Target, the ESAT-6-like protein from Eubacteriales: MADVNNIKLSPEQMEAKAAEFNTRCEEFNQVVSTMRNMVTSLCDEWAGHSSQAFYDQFQSLEPSFTATSDLITSIAQQLRDVSAAMQSIDQEIAGKIGAM

Starting minibinder: GDSDKDKEVAEELGEIIKFLLDVMEIVLDLLDDGLDILDDTIPERDEELFGRNDESNRKVDEGHREVRRQRRENRRLRREFRRQ

Modelled complex:
Amino acid sequence: MADVNNIKLSPEQMEAKAAEFNTRCEEFNQVVSTMRNMVTSLCDEWAGHSSQAFYDQFQSLEPSFTATSDLITSIAQQLRDVSAAMQSIDQEIAGKIGAM
Amino acid sequence: GDSDKDKEVAEELGEIIKFLLDVMEIVLDLLDDGLDILDDTIPERDEELFGRNDESNRKVDEGHREVRRQRRENRRLRREFRRQ
Repeated sequence: MADVNNIKLSPEQMEAKAAEFNTRCEEFNQVVSTMRNMVTSLCDEWAGHSSQAFYDQFQSLEPSFTATSDLITSIAQQLRDVSAAMQSIDQEIAGKIGAM
Repeated sequence: GDSDKDKEVAEELGEIIKFLLDVMEIVLDLLDDGLDILDDTIPERDEELFGRNDESNRKVDEGHREVRRQRRENRRLRREFRRQ
């Protein structure tokens, strides 16, 4: 196995990881949407002081859902940005070899 | 009766919240993995290779702080909902 302290992903592997993050982000958002619908339906069906308190507490989770989704997207973009930088360095090296 | 229905709904709501918080922990672990990849790829001392390592390193550092903040918030939320 390669030394885990020095393992670096290729540009292709970084792009694949970024795509994985985008897929996980969509899955996360879909899970949240499904659960929100279930919470809303349960609270509407059994209206009362107890159901309203639960609904208010669920609403307090929404900023955490948004922050988590934004982090996934941000890291996916950072992975793609690094991949592009790695490819630019490879092209620069190839150009210098050709110029020699 | 009505008390039985309230107890059943409260249990279902509790399970939904617990499941969502568990899912968020899995996602936070994924984010840690991504940030580790970035840390390994954007070394601080290789500024000549990446040009603007200061900005990239700043973004990764911010990412680490945001993941830690969200883990703390998840622990707080788990305690709050457990008291329901």

All structures, and every verdict on whether an edit strengthened, weakened or maintained binding, were computed rather than measured.

## Round 1: L21M and L30V

L21M and L30V, both in the binder's first helix, together scored below the starting design, which remained the running best. Position 21 only grazed target Leu61 either way. Leu30 had rested against target Phe21 and Arg24, whereas the shorter valine reached only Phe21, and binder Leu31 lost that ring. Reduced reach may explain the drop, though neither edit was tested alone.

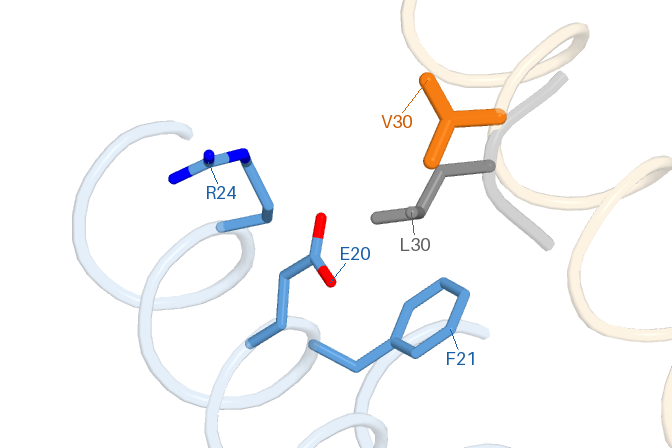
L30V, with the old side chain gray, the new one orange, and target Glu20, Phe21 and Arg24 blue. The close-ups each come from a single predicted structure, whose polar contacts are dashed; the text follows the consensus of the predictions, so the two can differ.

## Round 2: L30M

L30M was predicted to boost binding and was carried forward. Methionine kept the contacts with target Phe21 and Arg24 and extended to Ile72. Its long, flexible side chain probably filled this largely nonpolar patch better than a branched one.

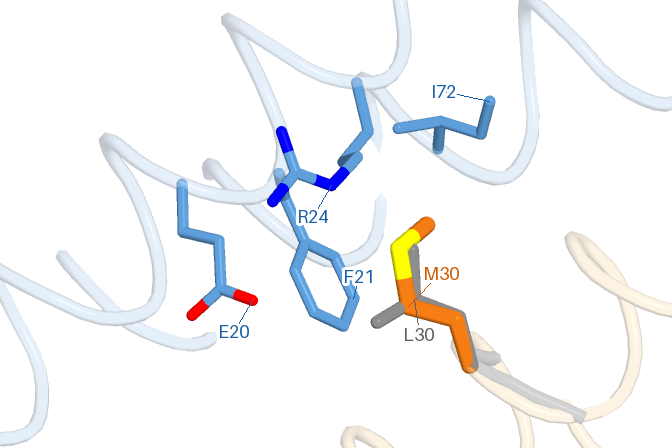
L30M beside target Glu20, Phe21, Arg24 and Ile72.

## Round 3: F19Y

F19Y, in the first helix, scored level with the running best and was not kept. Either ring lay against target Met35, and the added hydroxyl found no hydrogen-bond partner on the target.

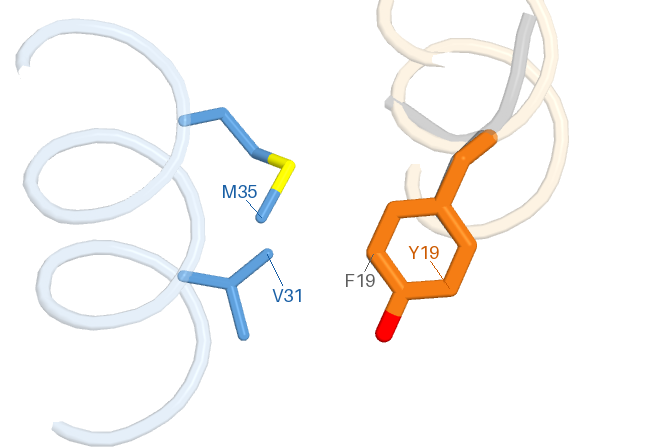
F19Y near target Val31 and Met35.

## Round 4: I37L

I37L, late in the first helix, was predicted to diminish binding and was dropped. Isoleucine had touched target Ile7, Leu9 and Lys17. Leucine kept Leu9 but traded the others for Met14 and Leu79, while binder Leu38 lost target Val82. Since the two side chains match in size, the position of the branch likely mattered.

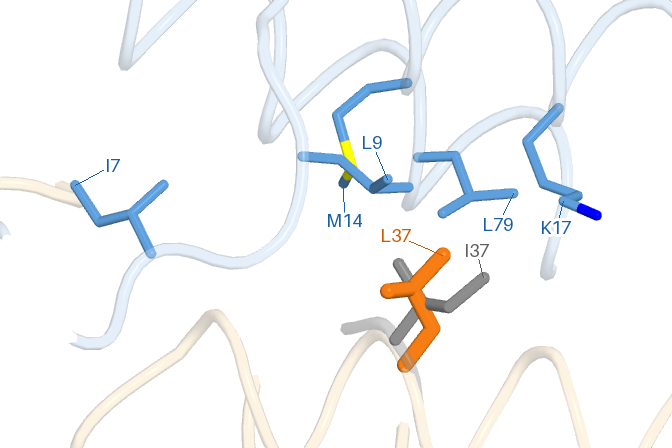
I37L among target Ile7, Leu9, Met14, Lys17 and Leu79.

## Round 5: L38K

With L38K, the design scored far below the running best and was discarded. Leu38, in the first helix, had nestled against target Gln78, Leu79 and Val82. The variant could not be placed reliably on the target, so its contacts were unknown. The cost of burying a charge against nonpolar side chains is a plausible cause.

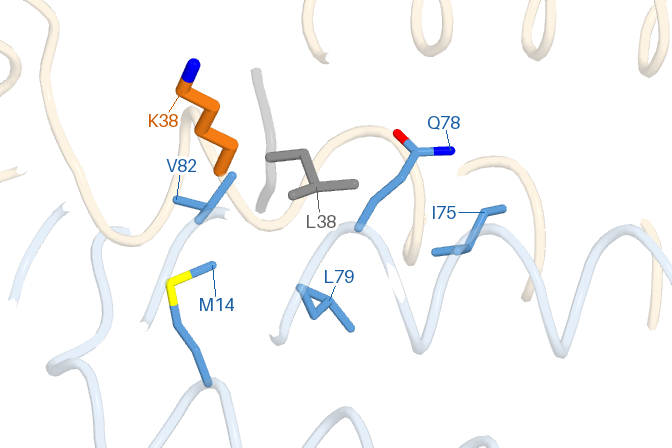
L38K, with the variant laid onto the earlier pose, near target Gln78, Leu79 and Val82.

## Round 6: M24L and K59A

Pairing M24L in the first helix with K59A in the second left predicted binding about the same, and neither was retained. Leucine preserved methionine's contacts with target Phe28, Ser64 and Phe65 and added Thr68. Alanine still met target Gln78, suggesting that this contact did not need lysine's charge.

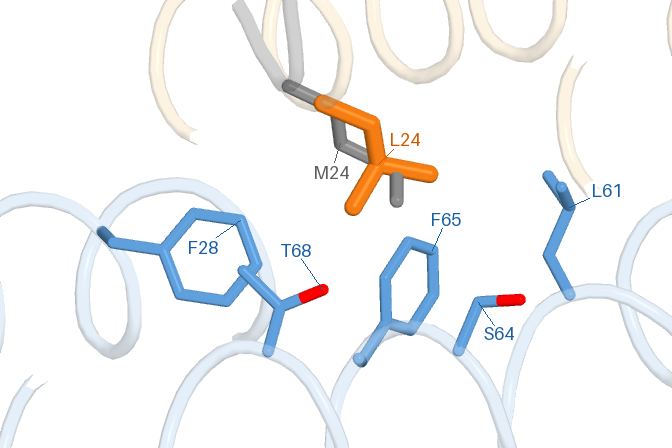
M24L with target Phe28, Leu61, Ser64, Phe65 and Thr68.

## Round 7: L13F

The first-helix edit L13F roughly tied the running best and was set aside. Phenylalanine held on to target Val39 and Phe54, gave up Leu42, Cys43 and Trp46, and reached Phe58. The new aromatic contact may have offset the losses.

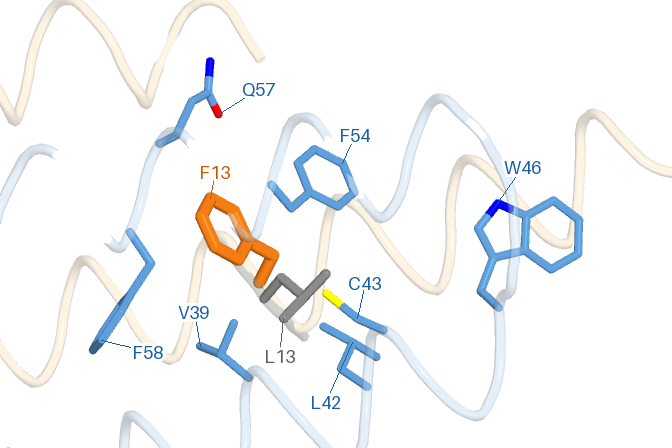
L13F amid target Val39, Leu42, Cys43, Trp46, Phe54 and Phe58.

## Round 8: M24L and T41N

M24L with T41N scored above the running best, and both edits were carried forward alongside L30M. Leu24 again added target Thr68. At the end of the first helix, Thr41 had leaned on target Met14, Val82 and Met86. Asparagine kept Met14, met Lys8 and hydrogen-bonded to the backbone of Ile7 and Leu9 in a target loop.

An amide suits exposed backbone because it can both donate and accept hydrogen bonds. Given the tie in round 6, those bonds seemed the likelier source of the gain, but T41N was never tested alone.

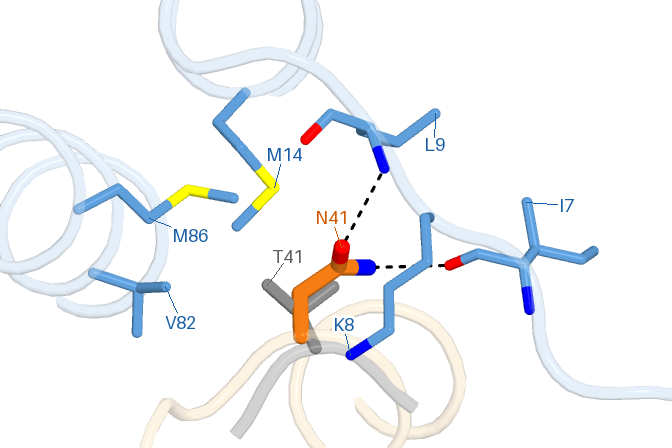
T41N with target Ile7, Lys8, Leu9, Met14, Val82 and Met86.

## Round 9: L38V

Predicted binding held steady with L38V, so leucine stayed. Valine retained target Gln78 and Leu79 but lost Val82, while binder Ile37 picked up target Leu79. Set beside the lysine result, this suggested that nonpolar character mattered more here than full length.

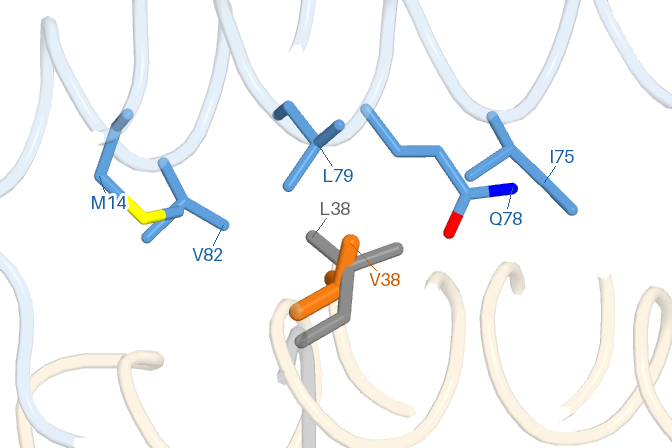
L38V facing target Ile75, Gln78, Leu79 and Val82.

## Round 10: L24I

L24I scored on a par with the running best and was not adopted. Isoleucine stayed against target Phe28 and Phe65 but no longer reached Ser64 or Thr68. Contact with those polar residues was apparently dispensable at this position.

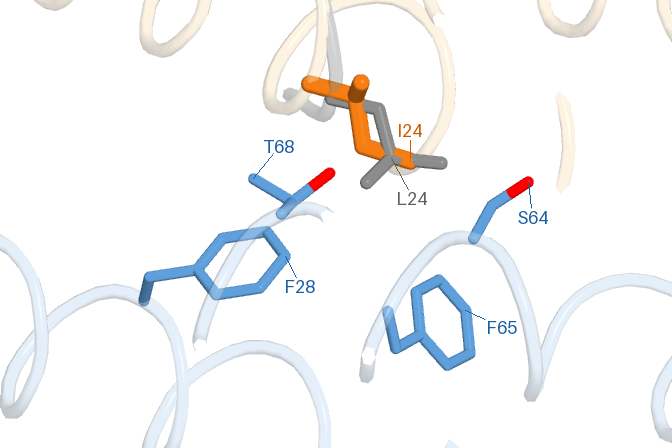
L24I beside target Phe28, Ser64, Phe65 and Thr68.

## Round 11: D40S and L49W

D40S, late in the first helix, and L49W, in the binder's connecting loop, together made little difference to predicted binding and were left out. Asp40 had touched target Asn6 and Ile7 and made backbone-mediated hydrogen bonds with Ile7 and Lys8; serine merely touched Ile7. Tryptophan reached target Val82, Ala85 and Ile89, where leucine had made no lasting contact. A loss and a gain may have cancelled, or both may have been minor.

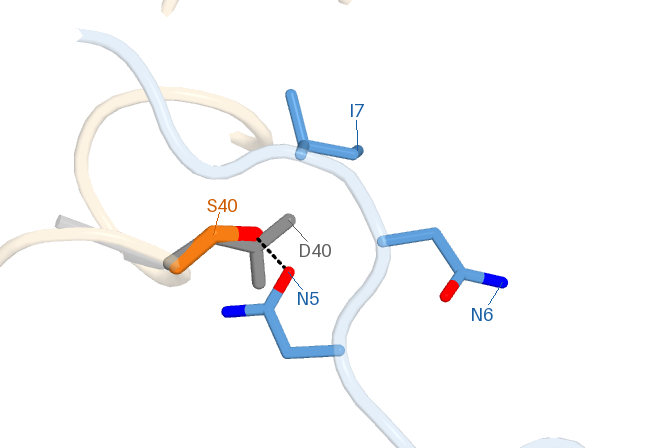
D40S next to target Asn5, Asn6 and Ile7.

## Round 12: L13V and L38Y

Combined, L13V and L38Y were predicted to diminish binding, and both were dropped. Val13 kept target Val39 and Phe54 but fell short of Leu42 and Cys43. Tyr38 kept target Gln78 and Val82 but lost Leu79. An underfilled patch at one site, an ill-fitting ring at the other, or both could have been responsible.

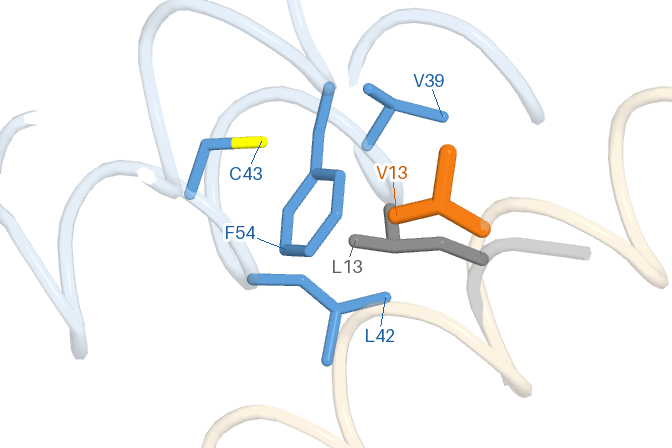
L13V among target Val39, Leu42, Cys43 and Phe54.

## Round 13: K59P

K59P scored about even with the running best, which stayed in place. Proline gave up lysine's contact with target Gln78, while elsewhere binder Arg45 gained a salt bridge to target Glu92. Proline usually strains a helix, and the contacts did not establish why it was tolerated.

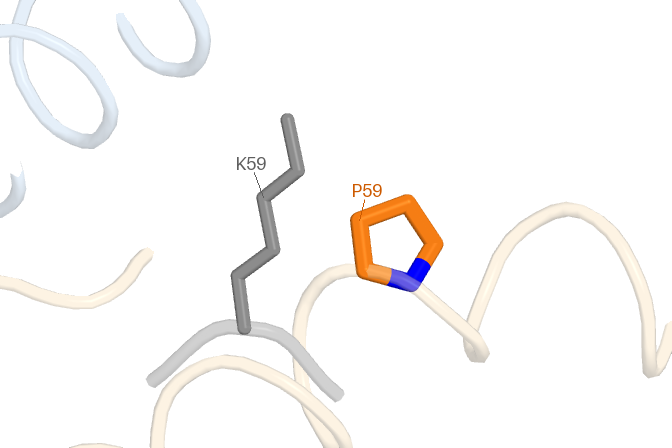
K59P, with the old binder laid onto the new pose and no target residue near enough to draw.

## Round 14: L49I

L49I preserved predicted binding and was not taken up. Neither side chain engaged the target consistently from this loop position, which probably explained the tie.

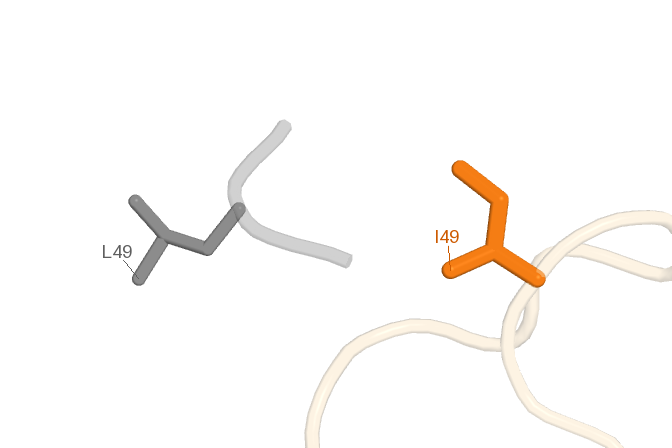
L49I, with the old binder laid onto the new pose and no target residue within drawing range.

## Round 15: E12I and Q84T

A design with E12I in the first helix and Q84T at the binder's C-terminus roughly matched the running best and did not replace it. Isoleucine met target Leu42 just as glutamate had. Threonine lost glutamine's hydrogen bond to target Gln57 and only brushed that residue. A bond at an exposed chain end may have been worth little.

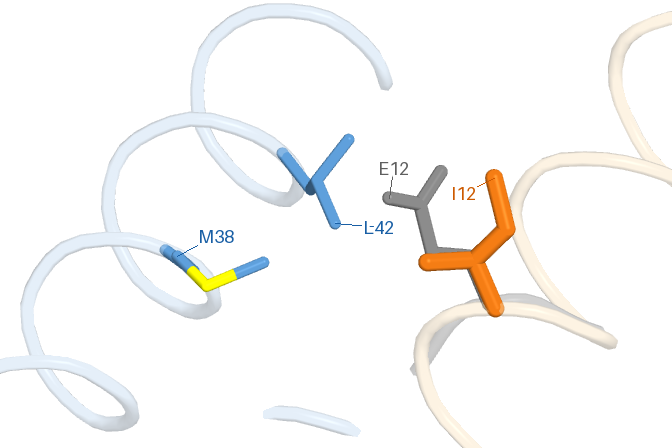
E12I near target Met38 and Leu42.

## Round 16: L24E and V60L

L24E and V60L together left predicted binding essentially unchanged, and neither was kept. Glu24 still lay against target Phe28, Phe65 and Thr68, and it hydrogen-bonded to Ser64 and Thr68. Those hydroxyls may have compensated for bringing a charge into the interface. Position 60, in the second helix, only skimmed target Gln78 before and after.

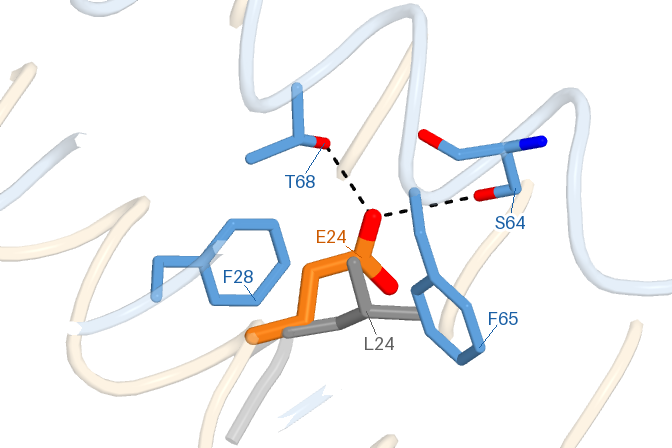
L24E with target Phe28, Ser64, Phe65 and Thr68.

## What the target wants

The best design overall came from round 8 and carried M24L, L30M and T41N: GDSDKDKEVAEELGEIIKFLLDVLEIVLDMLDDGLDILDDNIPERDEELFGRNDESNRKVDEGHREVRRQRRENRRLRREFRRQ

It scored above the starting design, and its interface was modelled with confidence.

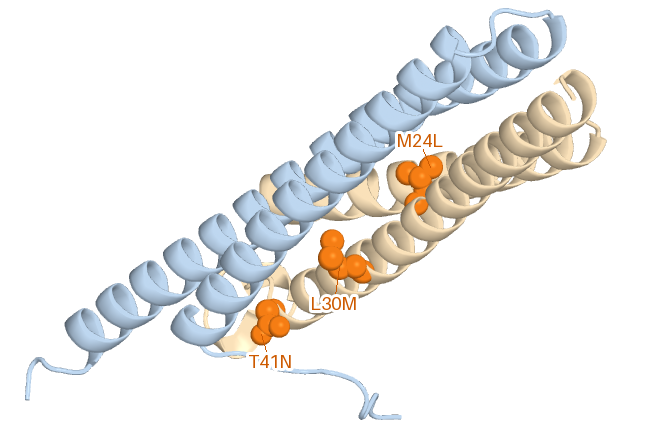
The final complex, with the target pale blue, the binder pale orange and side chains that differ from the start as orange spheres.

The predictions favored a long nonpolar helical face, with binder Leu13, Ile16, Leu20, Val27 and Leu31 covering target residues such as Phe21, Phe28, Met35, Phe54 and Phe65. Along it, they preferred a long, flexible methionine at 30, isoleucine over leucine at 37, and leucine or valine at 38. Beside the target's Ile7 to Leu9 loop, they favored a backbone-bonding asparagine at 41, at least alongside Leu24. Binder positions 19, 24, 49 and 59 were more forgiving, and 13 accepted phenylalanine.

The predictions argued most strongly against lysine at 38. They also disfavored the paired edits that shortened position 13 or 30 to valine, though the partner edits could share the blame.